The target was 5-formyltetrahydrofolate cyclo-ligase from Chlamydia.

Target sequence: MTDPKIEKSALRKLFISIRRDLSEERKHEASSAVASFVRSFSKESVVLSFVSFNHEIDMQEANRILIQKCTLALPKIDQENLYPVLIPSIDDLISVVHPKDPFSKQTPISSDKITHVLVPGLAFDQQGYRLGYGHGFYDRWLAQHPYPSIRTIGIGYCEQKIDRLPQESHDIPLSQIYLC

Starting nanobody sequence: EVQLVESGGGVVQPGGSLRLSCAASGFTFSTNIMYWYRQAAGIERELIASIFNAGITYYVKSVKGRFTISRDNSENTMYLQMNSLRAEDTGLYYCAKQTVRFLYPVEPPEEPKIYWGQGTLVTVSS

Predicted starting complex, target first:
Amino acid sequence: MTDPKIEKSALRKLFISIRRDLSEERKHEASSAVASFVRSFSKESVVLSFVSFNHEIDMQEANRILIQKCTLALPKIDQENLYPVLIPSIDDLISVVHPKDPFSKQTPISSDKITHVLVPGLAFDQQGYRLGYGHGFYDRWLAQHPYPSIRTIGIGYCEQKIDRLPQESHDIPLSQIYLC
Amino acid sequence: EVQLVESGGGVVQPGGSLRLSCAASGFTFSTNIMYWYRQAAGIERELIASIFNAGITYYVKSVKGRFTISRDNSENTMYLQMNSLRAEDTGLYYCAKQTVRFLYPVEPPEEPKIYWGQGTLVTVSS
């Protein structure tokens, strides 16, 4: 039986390459699609989104829409843990995106207020699992907040779909996956 | 085809115990999050407990400390051990699972699909 960690490492290399090699047109199309997708959220939504990293789908427009439409939170990483911080304005979003210390001024928000979690990944499989970068921040956060009322939504390019990922006991499946 | 079959319901006195079972088939049980819901007459189904594939558990306040959810992945079975039962625990008990939904551009978001068993009746009365 192949060690899931070894299989995951090989898959990470593959999907990093696939995502990196997408054309700028595809990247723009995907960014626009995610922006359109978040317009459908209700004004009562409290959304834990993300700041795009490397070749992740660019969330700038989506996050701008979320601030205007509903409540936006972003993940602050503190050692091994992720916790949401409130982003009430465009100026706060800009300060987080281009910072020396991105969350020093931001107010934490209680995780029990979160209604939606947008989750980045390298790959997503047919059972709702995602391949992350190996740090486990999202899996640990989801395990600590196991409410079925939280909609967990993977965000990725359609090129990031795979039939089956190797699984480990700590991996948490998502309820939805949005592919652009 | 996904099938969830609850059993173990019955009539008990207040303070008594029951153990419910949920036999699952038609999907990979060991990788799924499983749920127990209950429904009292005239009320919407309410989540009472969850168990993750890693064994992490969640309980609502009204049952925490009295109920224990567990799973046996080798038998594709989930359990609910109910102790110190009260009259307000009377209801129809369902096991449940979610299915991941894939969404694409120009589609509105939809709630995840929930699969339900038929339910097993628990009656707590003196």

All structures and binding outcomes described here were predicted by computation rather than measured.

The first step made two substitutions in the starting binder, Tyr35→Phe and Phe102→Trp, and the variant was expected to bind far less avidly. Tyr35 in CDR1 had rested against target Pro148, and Phe102 in CDR3 against target Gln126, Lys161, Ile177 and Leu179. No reliable pose emerged, so the lost hydroxyl and the enlarged ring both remained possible causes. The starting design stayed as the template, the best design so far, on which the next step was built.

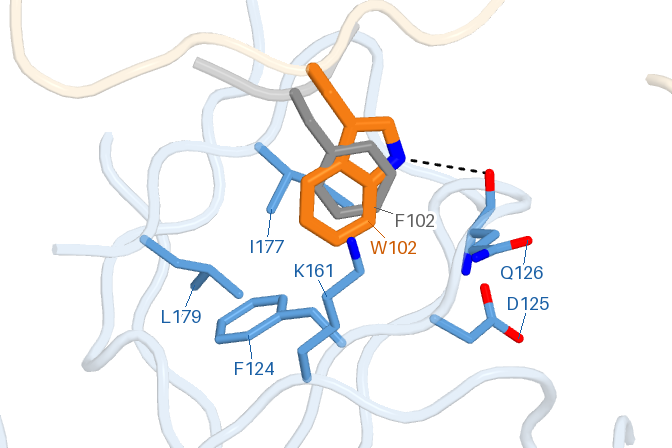
Phe102→Trp near target Gln126, Lys161, Ile177 and Leu179, with the old side chain gray, the new one orange and target residues blue. Dashes in these pictures mark polar contacts in a single prediction; the discussion ignores those that don't recur across predictions.

When Glu110→Gln was modeled in the binder's CDR3, the complex was stabilized. Both residues made a backbone hydrogen bond to target Gln176, so the contacts did not explain the gain. Shedding a negative charge while keeping nearly the same shape may have suited the loop's surroundings. Gln110 entered the template.

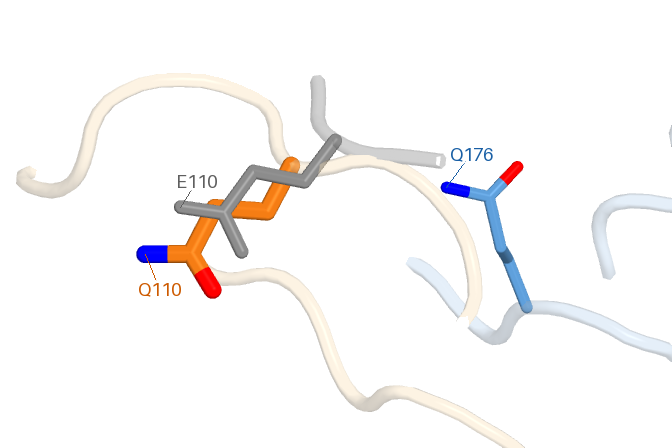
Glu110→Gln in the binder, beside target Gln176.

For Arg101→Lys, also in CDR3, the predicted binding outlook was negative. The backbone of Arg101 had hydrogen-bonded to the backbone of target Ser175 and Ile177, whereas the lysine variant could not be placed with confidence. Since both side chains are positive, charge alone was apparently insufficient here. The template kept arginine.

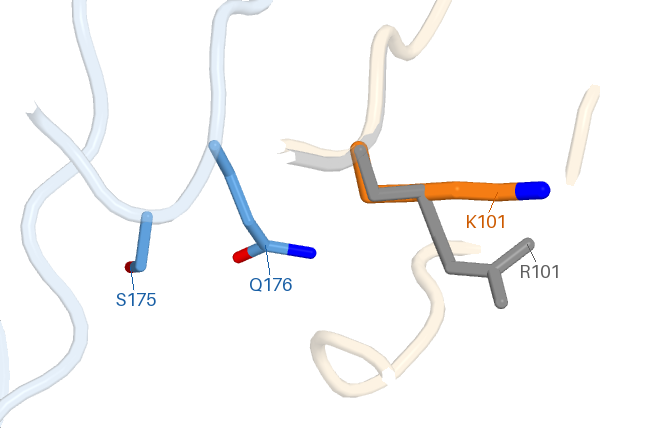
Arg101→Lys in the binder, with target Ser175 and Gln176.

With Tyr104→Phe and Pro112→His, the binder was predicted to hold the target far less firmly. In CDR3, Tyr104 had hydrogen-bonded to target Lys161 and leaned on Leu179, while the binder's Pro112 had lain against target Arg151, Ser175 and Gln176. Phenylalanine lacks the hydrogen-bonding hydroxyl, and histidine lacks proline's restraint on the backbone. Either loss could have mattered, and there was no trustworthy pose to inspect. Both substitutions were dropped.

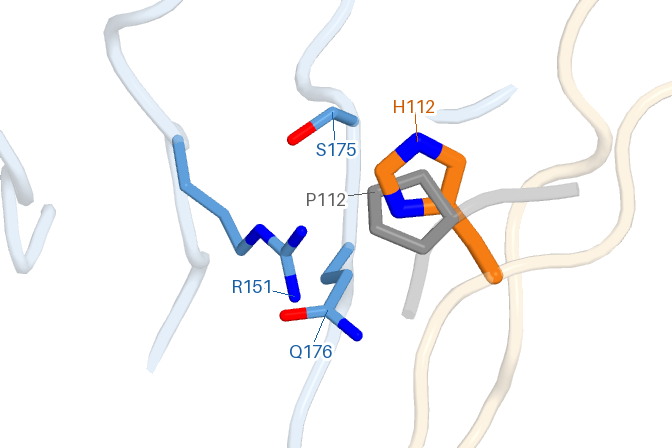
Pro112→His in the binder, near target Arg151, Ser175 and Gln176.

The next step paired Phe52→Asn with Arg101→Thr, and in the prediction this binder ranked above the template. Phe52 in CDR2 had pressed against target Pro146 and Ile172, whereas the smaller, polar asparagine only grazed these and Ala143. The binder's Thr101 preserved the backbone bonds to target Ser175 and Ile177, although its neighbor Val100 lost contact with that serine. These contacts offered no clear reason for the gain, and this step alone could not divide the credit. Both substitutions were carried forward.

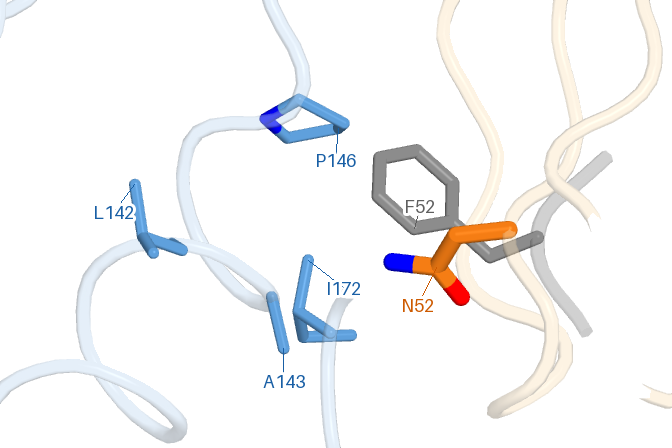
Phe52→Asn in the binder, with target Ala143, Pro146 and Ile172.

The binder with Thr101→Arg was expected to bind more avidly than this new template. The backbone bonds to target Ser175 and Ile177 were unchanged, but farther along CDR3, Pro109 gained contact with target Phe37 and Phe41, and binder Pro112 lost contact with target Gln176. Arginine may therefore have helped by influencing how the whole loop sat. The template now combined Arg101 with Asn52 and Gln110.

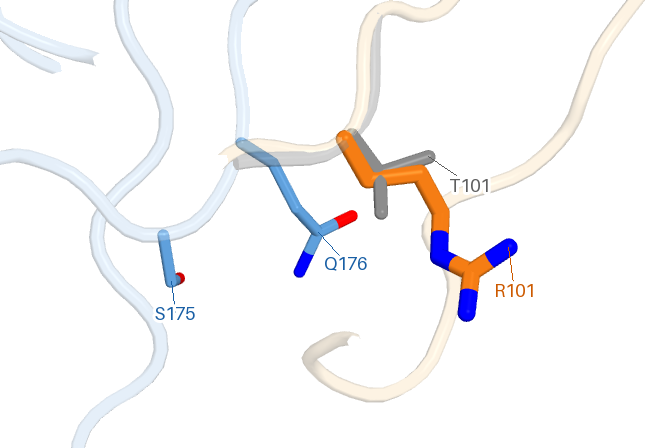
Thr101→Arg in the binder, beside target Ser175 and Gln176.

When Asn52→Leu was modeled, the complex was strongly destabilized. In the current template, Asn52 hydrogen-bonded to the backbone of target Ala143. Leucine traded that bond for nonpolar contact with target Ala143, Pro146 and Ile172. Nearby, hydrogen bonds were lost from binder Thr31 to target Tyr129 and Gln167, and from binder Asn53 to the backbone of target Ser169. The added packing seemed a poor exchange for this polar network, and Asn52 stayed.

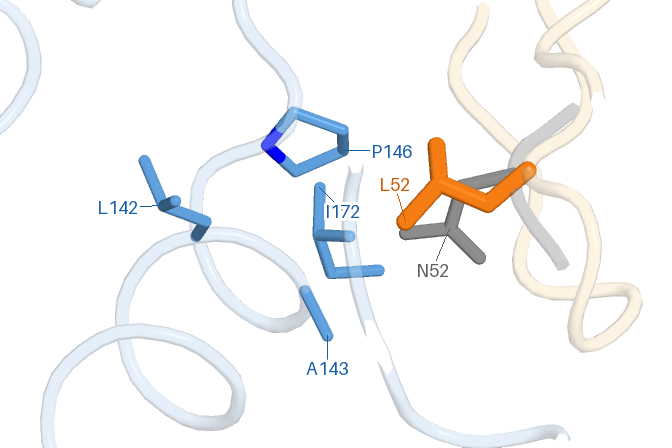
Asn52→Leu in the binder, near target Ala143, Pro146 and Ile172.

For Thr31→Arg together with Leu103→Val, the computed binding outlook was strongly negative. Thr31 in CDR1 had hydrogen-bonded to target Tyr129 and Gln167. Leu103 in CDR3 had nestled against target Phe37, Gln176 and Tyr178 while pairing its backbone with Ile177 and Leu179. No dependable pose was found. A long arginine might have crowded the first site, or a short valine underfilled the second. Neither was kept.

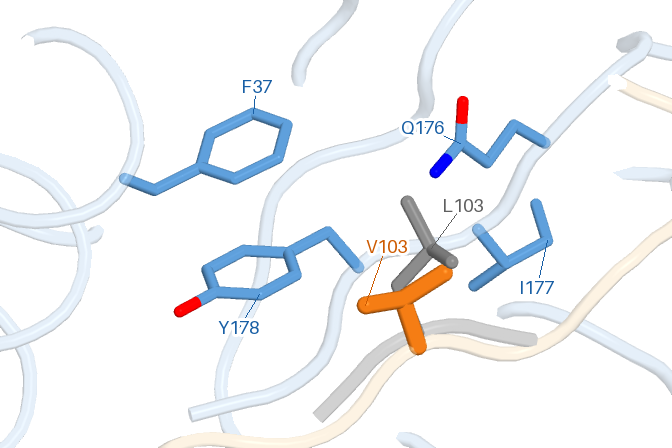
Leu103→Val in the binder, among target Phe37, Gln176, Ile177 and Tyr178.

With Thr99→Ile and Ile114→Tyr, both in CDR3, the modeled binder held the target more firmly. Position 99 only brushed target Ser175 before and after, and position 114 had no consistent contact in either form. New contacts appeared instead between binder Gln98 and target Ser175, and between binder Arg101 and target Gln176. This suggested an indirect effect on loop shape, attributable to neither substitution individually. Both joined the template.

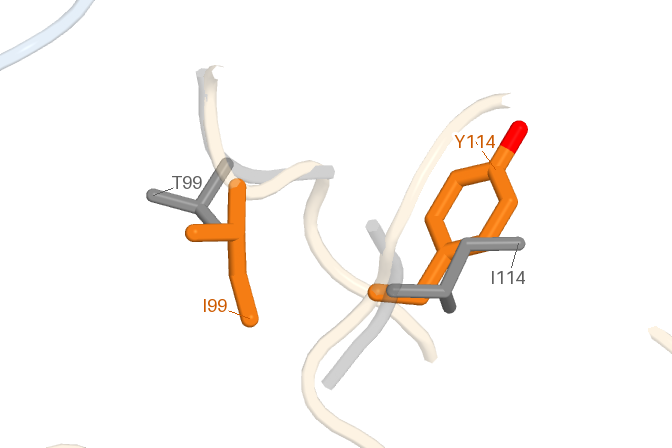
Thr99→Ile and Ile114→Tyr in the binder, with no target residue near enough to be drawn.

With Phe102→Ile, the binder was predicted to rank alongside the template. Isoleucine still met target Ile177 and Leu179 but no longer reached Gln126 or Lys161. Binder Pro109 gained contact with target Ser40, while binder Gln98 and Val100 lost contacts along target Ser175 to Ile177. An aromatic ring thus appeared dispensable here, and fewer contacts did not have to mean a poorer design. With nothing gained, the template retained Phe102.

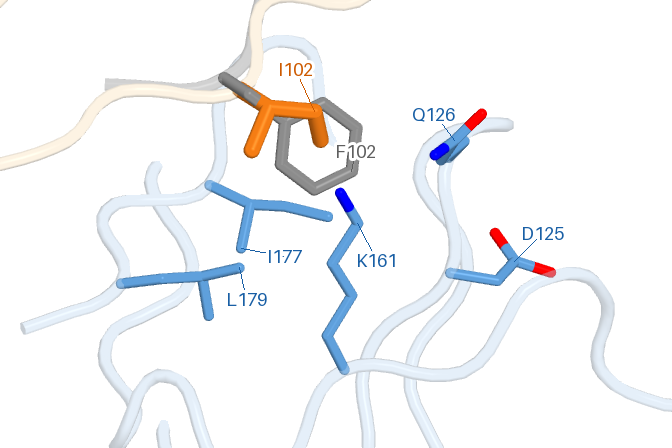
Phe102→Ile in the binder, with target Gln126, Lys161, Ile177 and Leu179.

The binder with Asn52→Phe was expected to bind less avidly than the template. The ring returned to target Pro146 and Ile172, but the hydrogen bond to the Ala143 backbone disappeared. Binder Ile56 also lost contact with target Gln144 and Pro146, though binder Thr31 gained packing against target Gln167. This single substitution supported the inference that a small polar side chain suited position 52 better than a hydrophobic one. Asn52 was retained.

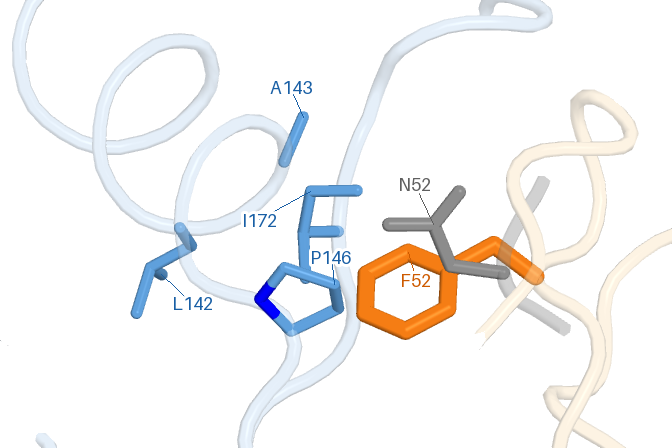
Asn52→Phe in the binder, beside target Ala143, Pro146 and Ile172.

When Thr28→Val and Arg101→Gly were modeled together, the complex was destabilized. Position 28 in CDR1 merely skimmed target Gln167 with either residue. Gly101 maintained the binder's backbone bonds to target Ser175 and Ile177, but neither it nor binder Val100 now rested on target Gln176. Lost packing and glycine's flexibility were plausible causes, although the valine could have contributed. The template was unchanged.

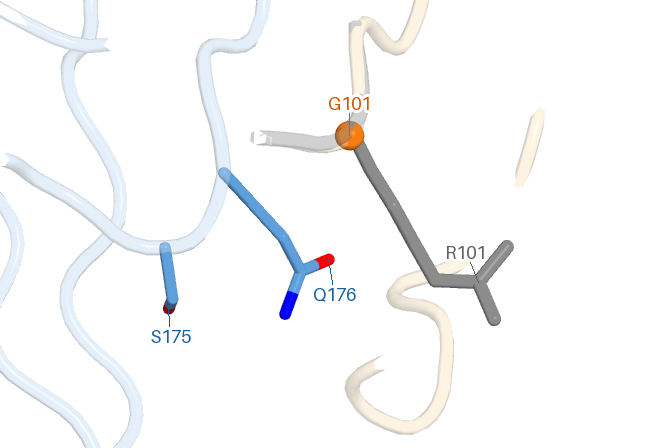
Arg101→Gly in the binder, near target Ser175 and Gln176.

For Phe102→Leu combined with Pro112→Asp, the predicted binding outlook was sharply negative. Binder Phe102 had covered target Gln126, Lys161, Ile177 and Leu179, and binder Pro112 had touched target Arg151. An aspartate might seem a natural partner for that arginine, but the variant yielded no credible pose. Because isoleucine had been tolerated at 102, suspicion fell on the lost proline, although leucine's different shape could also have been responsible. The pair was set aside.

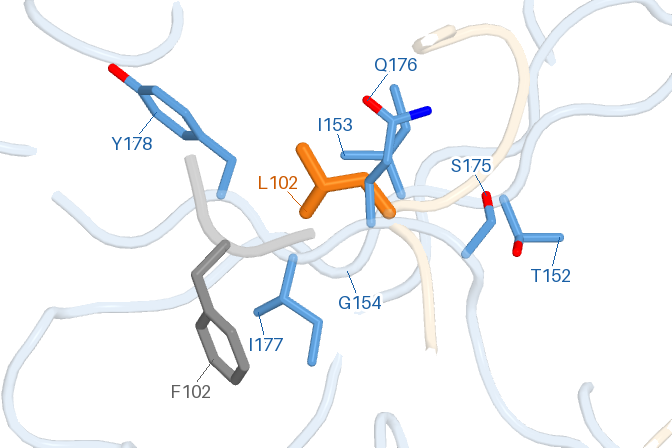
Phe102→Leu, with the variant laid onto the template's pose, near target Ile153, Gln176, Ile177 and Tyr178.

With Arg101→Asn and Glu107→Ser, the binder was computed to hold the target much less firmly. Its Asn101 kept the backbone bonds to target Ser175 and Ile177 but lacked arginine's packing against Gln176. In the same CDR3 loop, Glu107 had lightly touched target Phe37 and Tyr178, whereas serine made no lasting contact. Such modest changes did not account for so large a drop, and neither substitution was adopted.

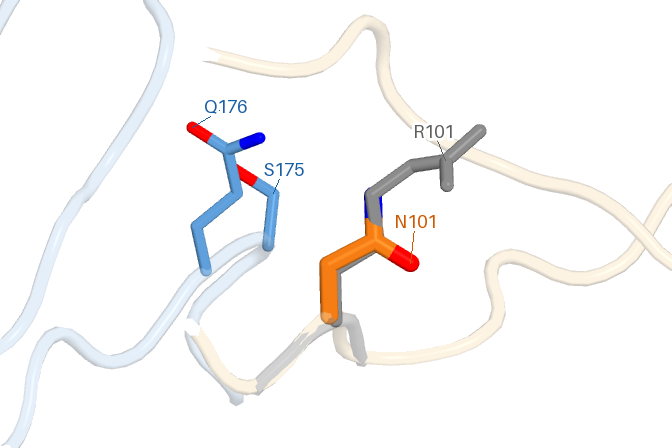
Arg101→Asn in the binder, alongside target Ser175 and Gln176.

With Pro108→Glu, the binder's predicted rank was about level with the template's. This CDR3 proline had sat at the fringe of target Phe37 and Ser40, and glutamate settled against Ser40. The position seemed peripheral enough to accept very different chemistry. The template kept Pro108.

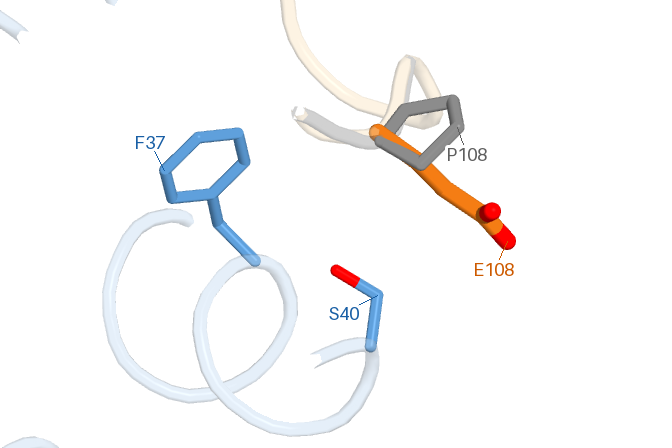
Pro108→Glu in the binder, near target Phe37 and Ser40.

The binder with Val100→Leu was expected to bind less avidly than the template. Valine had fitted against target Gln127, Gly128, Gln176 and Ile177, and leucine extended this set to Gln126. Binder Asn52 also gained contact with target Ile172, but binder Arg101 lost its packing against target Gln176. The longer side chain may have nudged CDR3 out of a snug fit, and Val100 stayed.

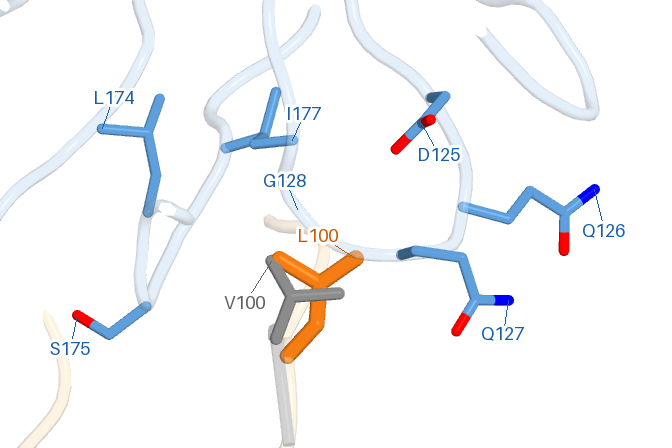
Val100→Leu in the binder, among target Gln126, Gln127, Gly128 and Ile177.

The best design overall carried Phe52→Asn, Thr99→Ile, Glu110→Gln and Ile114→Tyr. It was predicted to bind far better than the starting nanobody, with a confidently modeled interface.

Final sequence: EVQLVESGGGVVQPGGSLRLSCAASGFTFSTNIMYWYRQAAGIERELIASINNAGITYYVKSVKGRFTISRDNSENTMYLQMNSLRAEDTGLYYCAKQIVRFLYPVEPPQEPKYYWGQGTLVTVSS

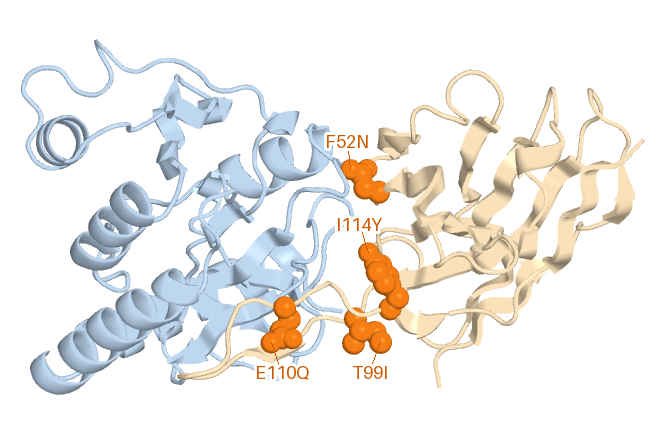
The whole final complex, with the target pale blue, the binder pale orange and side chains that differ from the start as orange spheres.

Against this target, the predictions favored a CDR3 whose backbone at positions 101 and 103 paired with target Ser175, Ile177 and Leu179, along the edge of a strand. Around that pairing, the binder did best with compact valine at 100, arginine at 101 and hydrophobic phenylalanine or isoleucine at 102. Its Leu103 and Pro112 supplied packing, and its Tyr104 a hydrogen bond to target Lys161. These three looked worth preserving, although each was changed only alongside another residue. Binder Glu111 formed a salt bridge with target Arg151 but was never varied.

Elsewhere in the binder, the predictions favored small hydrogen-bonding residues at 31, 52 and 53, with direct evidence only for Asn52. They also preferred neutral glutamine to glutamate at 110, and favored Ile99 with Tyr114 as a pair. They argued against leucine or phenylalanine at 52, leucine at 100 and replacing Arg101, even with lysine. Extra packing was no guarantee of better predicted binding when it came at the expense of neighboring contacts.